The target was 6,7-dimethyl-8-ribityllumazine synthase from Chloroflexota.

Target sequence: MTKTQPNQLPEDNSKLNGTGLKFGVIVSRFNTSITSDLLKGAKTTLIDLGVQDSDIKVIDVPGALEVPYTAQLLARSGDFNALIAIGCVIRGETSHYDIVSTQVAEGITKVSLDHHIPITFGILTTENLDQAKSRSGGDKGNLGSEAALAAIELASLTKQQFTLRH

Starting minibinder sequence: HMTPEQKEAQRLIGLVIRKTQLALLYASQGQFDEARQLVAEAREVMKRADPETVEFGRILIDATEKLIAEKEAQ

The two are predicted to dock like this:
């Protein structure tokens, strides 16, 4: 059993380095204007932190509920250090909003645990479109960028931990 | 340009994502006490967060906690 020291996750991201890491990005086509902005934030962040564009694989899916299944396929490939889930679930536009939001989060979490791969949650779950716009490049930042930062950090920790065991 | 409040909101949502994913890493290695501590820290982050971040965090943290408990029971 490999132990990682608890509470050592840094609170800032000034030292993140994505060089040599490979990412799968799963993008829901539901609410495309929002999800394209989330994707742009995620890819820009990865590239700015040293990830090669050729090491970023983007896969489109019809909606948020298709994300966990696709994540499982990508996890099984063994090609990626982490996955990033991109989507947008809006209460006024998505039937059964609470069920969809919960099922997507639980599905992604189960795939991450079952396949031992970080899968960061860049799926907006908002009451309305204006809230989604504010967090997809608006005045409250970009959730896709935050998901990408987390993916680099967790991929790095996972890689470091594996190296230390050998 | 972002105000200090807007920068804090972005930082808090990122912190919740990072703590929940680190909790899953610990749980995948059988370190369940460490995983639960990170979940508790993520809930503390929610006390500083705006309502949208609280709702996002609740969904993610609840899923994380549920799946950690299921993994431990296996």

All structures and binding outcomes here were computed rather than measured, so experiments might tell a different story.

The first candidate had serine in place of the binder's Arg11, and predicted binding was stronger. The arginine, on helix 1, had made no lasting contact with the target, and the serine only grazed target Glu146. Binder Arg18 also lost its packing against target Leu9, so the contacts did not explain the gain. This candidate became the parent sequence, the best design so far and the base for further changes.

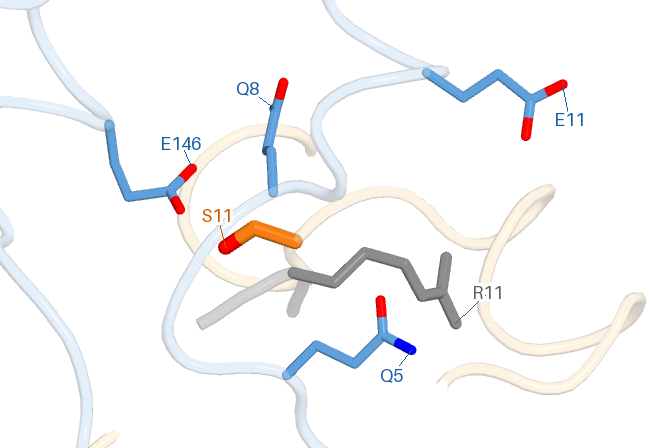
Serine (orange) in place of binder Arg11 (gray), with target residues including Glu11 and Glu146 in blue. Throughout, dashed lines are the polar contacts of just the one model drawn; the text counts only contacts that most of the models share.

Glutamine in place of Leu67, on the binder's helix 3, was predicted to be advantageous and was kept. The leucine had rested against target Glu106, Thr109 and Lys110, and the glutamine stayed against Thr109 and Lys110. These neighbors are polar or charged, so an amide may have suited them better than a purely hydrocarbon side chain.

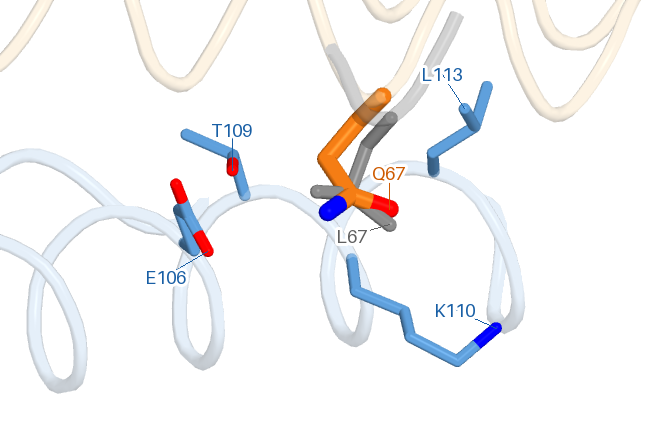
Glutamine in place of binder Leu67, with target Glu106, Thr109, Lys110 and Leu113.

With histidine in place of Ile17 on helix 1, the candidate was a poorer predicted binder, and isoleucine stayed. The isoleucine had packed against target Thr120 and Ala150, whereas the histidine lay against target Phe121 and hydrogen-bonded to its backbone. Binder Gln21 lost its packing with target Pro118 and Ile119, as did binder Ser28 with target His116. The new hydrogen bond apparently could not make up for a looser fit along the helix.

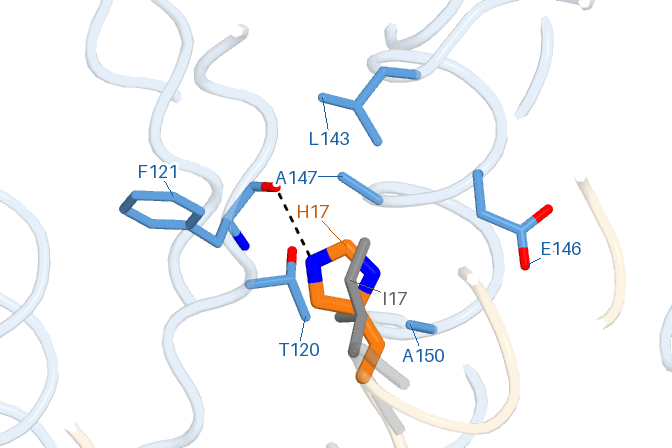
Histidine in place of binder Ile17, with target residues including Thr120, Phe121 and Ala150.

Glutamine in place of Ala63 on helix 3 made predicted binding far weaker and was discarded. The alanine had sat against target Ala105 and Glu106, but with glutamine the binder could not be placed reliably on the target. A likely reading is that the helices met closely here, leaving room for little more than a methyl group.

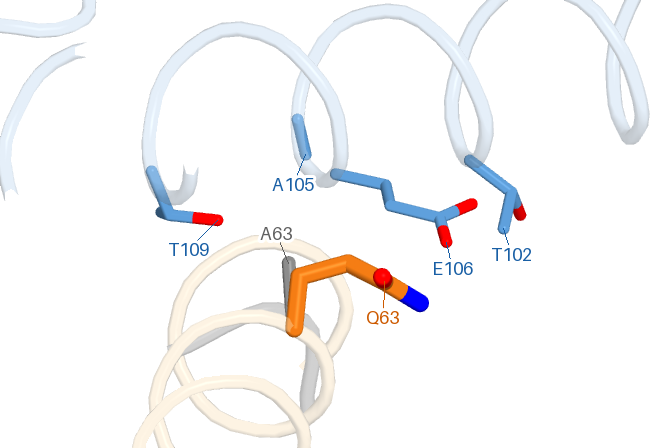
Glutamine in place of binder Ala63, with target Thr102, Ala105, Glu106 and Thr109.

One turn earlier on that helix, tryptophan in place of Ile59 was predicted to be severely damaging and was not kept. The tryptophan retained the isoleucine's contacts with target Ser101 and Thr125 and reached Asp98 and Thr102 as well, while binder Leu25 gained packing against target Pro118. The added contacts did not account for the result, although the bulky ring may have fitted badly among these small polar residues.

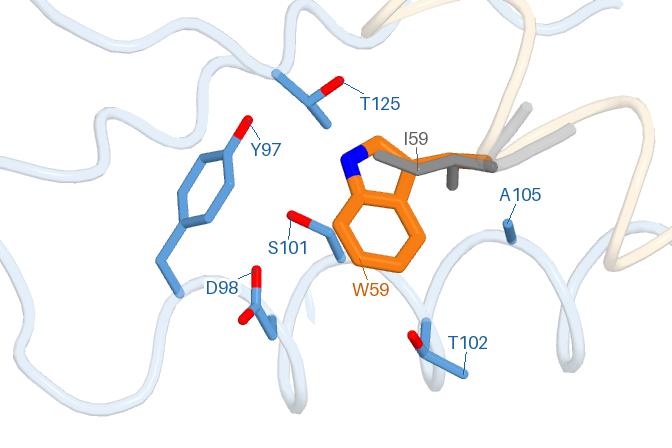
Tryptophan in place of binder Ile59, with target residues including Asp98, Ser101, Thr102 and Thr125.

Glycine in place of Ser28, near the end of helix 1, gave a better predicted binder and entered the parent sequence. The serine had packed against target Leu113 and His116 and hydrogen-bonded to the histidine, while the glycine only brushed them. Glycine usually costs a helix some stability, but having no side chain may have let this end of the binder settle more comfortably against the target.

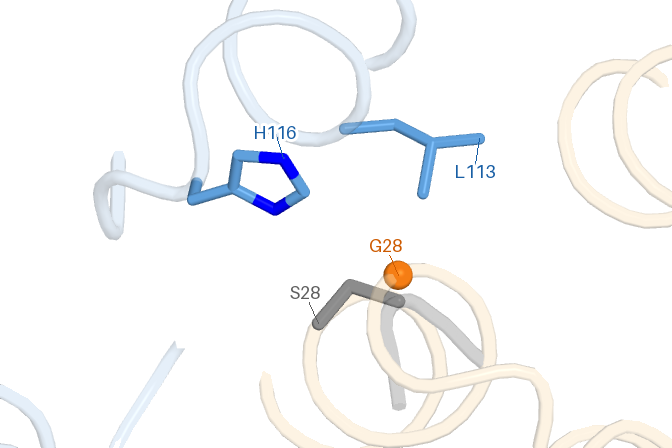
Glycine in place of binder Ser28, with target Leu113 and His116.

The next candidate combined threonine in place of Gly28 with phenylalanine in place of Gln67. Predicted binding was much weaker, and neither change was retained. In the parent sequence, Gly28 had skimmed target Leu113 and His116, and Gln67 had leaned on target Thr109 and Lys110. The candidate gave no trustworthy bound arrangement to compare with these. Crowding at position 28 or an aromatic ring in polar surroundings at 67 could have been responsible, but their effects could not be separated.

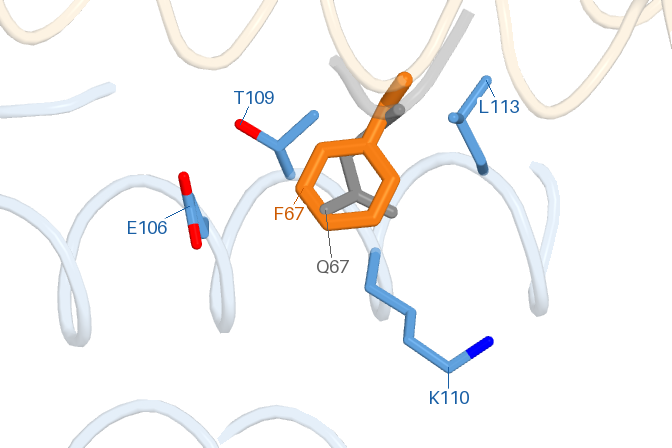
Phenylalanine in place of binder Gln67, with target Glu106, Thr109, Lys110 and Leu113.

With glycine in place of Gln6, early in helix 1, predicted binding was stronger, and the change was carried forward. The glutamine had contacted target Asp139 in the starting design but had no consistent partner in the parent sequence. Glycine made only glancing contact with target Asp139 and Lys140, while binder Met2 gained packing against Asp139. Removing the side chain perhaps helped the binder's N-terminus approach this target loop.

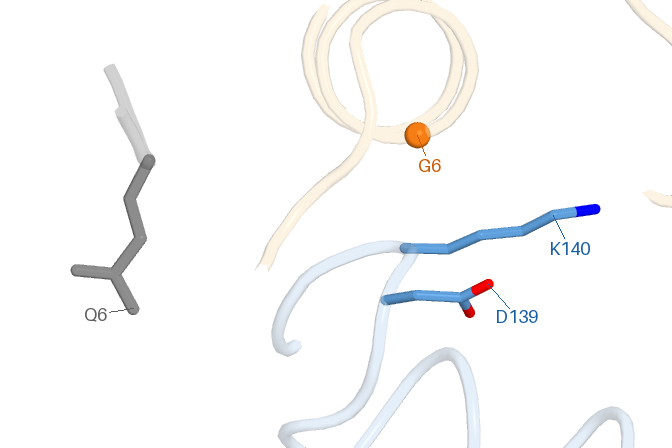
Glycine in place of binder Gln6, with the old binder laid onto the new pose beside target Asp139 and Lys140.

Glutamate in place of Ile68 on helix 3 was predicted to be tolerated, without a gain, so the parent sequence stood. The isoleucine had only just reached target Leu113, and the glutamate found no stable partner. A position so marginal to the interface could plausibly accept very different chemistry.

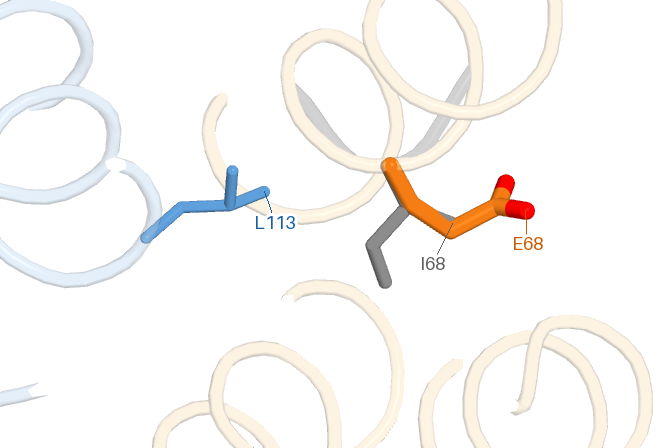
Glutamate in place of binder Ile68, with target Leu113.

Phenylalanine in place of Lys71, near the end of helix 3, produced a far poorer predicted binder, and lysine remained. Both side chains packed against target Leu113, so the contacts left the loss unexplained. Lysine can offer a flexible hydrocarbon stem to a leucine while keeping its charge in water, something a rigid ring may have been unable to imitate.

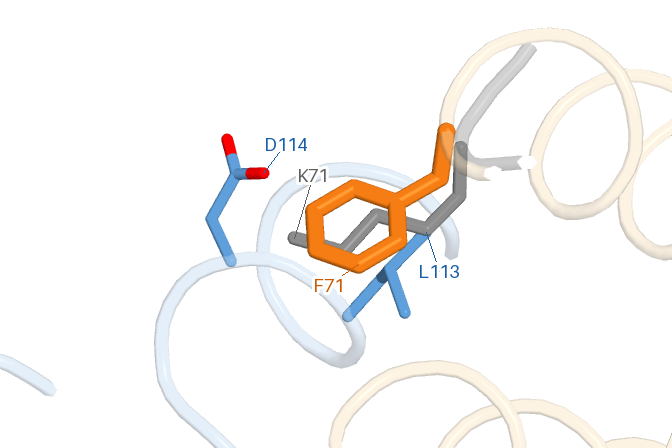
Phenylalanine in place of binder Lys71, with target Leu113 and Asp114.

Valine in place of Leu24 on helix 1 left predicted binding about the same and was not adopted. The leucine had touched target Thr109 and Leu113, and the valine kept Leu113 while exchanging Thr109 for Ser112. Binder Leu25 also gained contact with target Leu154. The smaller hydrophobic residue seemed to redistribute the packing without improving it.

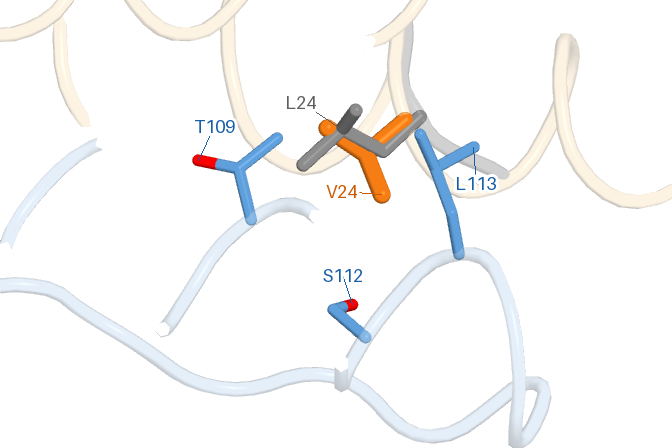
Valine in place of binder Leu24, with target Thr109, Ser112 and Leu113.

Tryptophan in place of Gln29, at the end of helix 1, was predicted to be roughly neutral, and the parent sequence was unchanged. The glutamine's hydrogen bonds to target Gln161 and Arg165 gave way to a faint contact with Arg165. Those bonds may have been worth little, as is common where water can compete for the same polar groups.

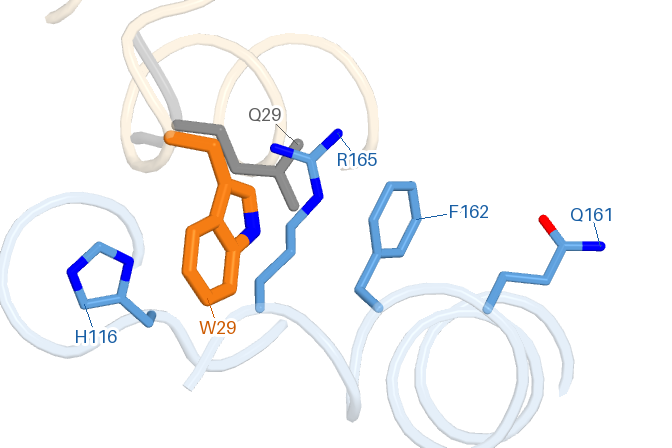
Tryptophan in place of binder Gln29, with target His116, Gln161, Phe162 and Arg165.

With asparagine in place of Gly28, predicted binding was weaker, so glycine was retained. The asparagine packed against target Leu113 and His116, which the glycine had scarcely reached. However, binder Gln21 lost its packing with target Ile119, and binder Leu22 parted from target Leu154. Together with the serine result, this suggested that a side chain here made local contacts at a cost to the overall fit.

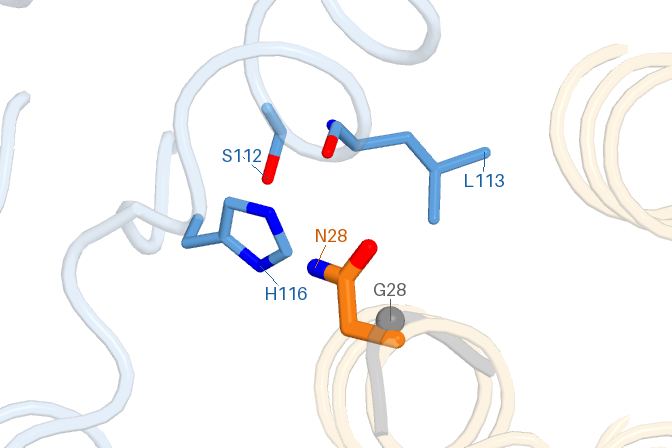
Asparagine in place of binder Gly28, with target Ser112, Leu113 and His116.

Arginine in place of Gln29 made little difference to predicted binding and was not carried forward. The hydrogen bonds to target Gln161 and Arg165 were lost, leaving a light touch on Gln161. Elsewhere, binder Glu52 gained packing against target Arg135 but lost its hydrogen bond to target Gln131, and binder Leu24 lost its packing with target Leu113. As with tryptophan, the result implied that the glutamine's bonds were dispensable.

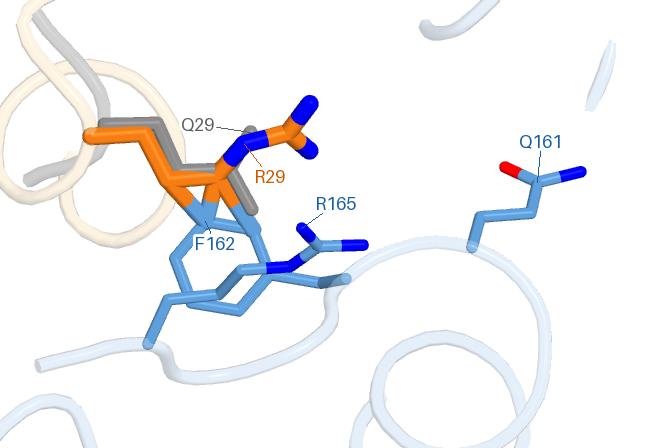
Arginine in place of binder Gln29, with target Gln161, Phe162 and Arg165.

Methionine in place of Gln10 and lysine in place of Leu25, both on helix 1, were together predicted to be highly damaging and were dropped. The glutamine had packed against target Gly141 and Glu146, hydrogen-bonding to Glu146 and the backbone of Asn142. The leucine had lightly touched target Leu157 and Thr158. No dependable complex emerged for the candidate. Methionine could not have reproduced the amide's hydrogen bonds, and lysine may have put charge near a hydrophobic surface, but neither change was tested alone.

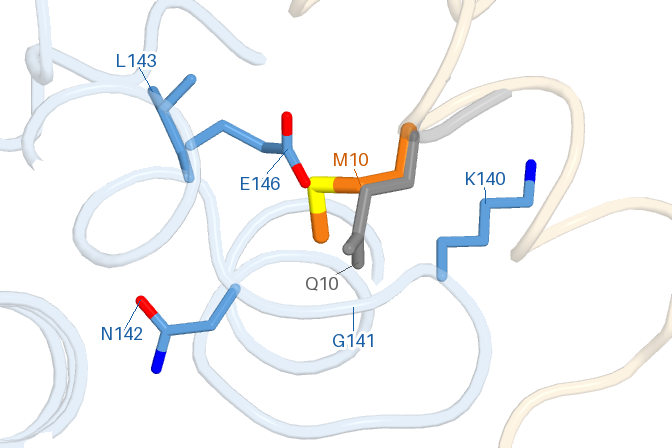
Methionine in place of binder Gln10, with the candidate laid onto the earlier design's pose beside target residues including Gly141, Asn142 and Glu146.

Arginine in place of Ser11 and lysine in place of Ile13, also on helix 1, gave a better predicted binder, and both were kept. Position 11, now back to its original residue, had no persistent target contact before or after. The isoleucine had grazed target Arg135 and Leu143, whereas the lysine packed against Leu143, though with its positive charge near that of Arg135.

Salt bridges formed between binder Arg18 and target Glu146 and between binder Glu55 and target Arg91, and binder Glu52 gained packing against target Arg135. In exchange, binder Asp50 lost its salt bridge to target Arg135, binder Glu52 its hydrogen bond to target Gln131, and binder Leu22 its packing with target Leu154. The benefit may have come from this wider rearrangement and could not be assigned to either change alone.

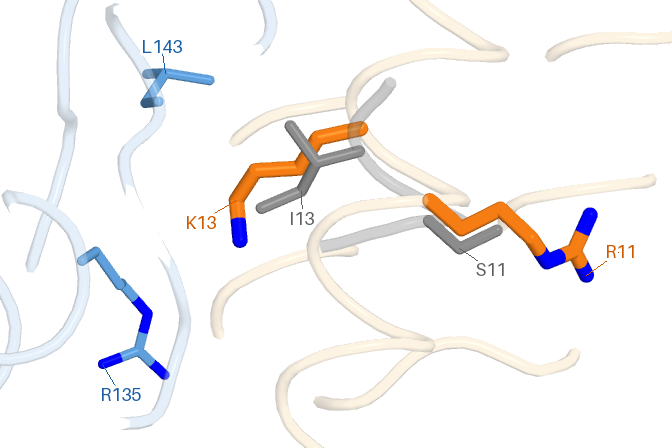
Lysine in place of binder Ile13 and arginine in place of binder Ser11, with target Arg135 and Leu143.

That candidate was the best overall, with a confidently modelled interface and far stronger predicted binding than the starting design. It carried glycine in place of Gln6, lysine in place of Ile13, glycine in place of Ser28 and glutamine in place of Leu67.

Final sequence: HMTPEGKEAQRLKGLVIRKTQLALLYAGQGQFDEARQLVAEAREVMKRADPETVEFGRILIDATEKQIAEKEAQ

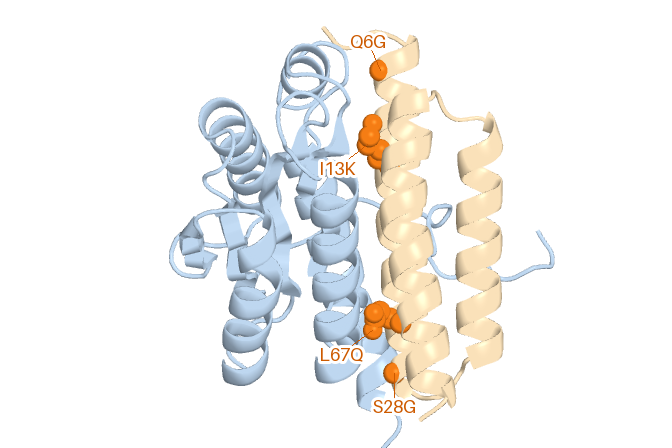
The whole final complex, with the target in pale blue, the binder in pale orange and the side chains that differ from the start as orange spheres.

Against this target, the predictions favored two binder helices presenting a closely fitted hydrophobic center. Binder Ile17 met target Thr120, binder Phe56 and Leu60 covered target Phe121, and binder Ile59 lay against target Ser101 and Thr125. Either leucine or valine served at binder position 24, beside target Leu113. Small residues were preferred at several binder positions: alanine at 63, glycine at 28 opposite target His116, and glycine at 6 beside the target's Asp139 loop.

Around that center, the favored design used polar side chains. Binder Gln10 and Gln21 hydrogen-bonded to the target backbone at Asn142 and Ile119, and binder Arg18 paired with target Glu146 and Glu153. Binder Glu52, Glu55 and Lys66 formed salt bridges with target Arg135, Arg91 and Glu106, respectively. These roles, like those of binder Phe56 and Leu60, were seen in the model but never tested individually. Glutamine was preferred to leucine at binder position 67, and Lys13 was favored in company with Arg11, while positions 29 and 68 tolerated the changes tried.

The predictions argued against the aromatic replacements tried at binder positions 17, 59 and 71, and against added bulk at 28 and 63. Extra local contacts were a poor guide, and the better predicted binders seemed to be those whose side chains let both helices sit comfortably on the target.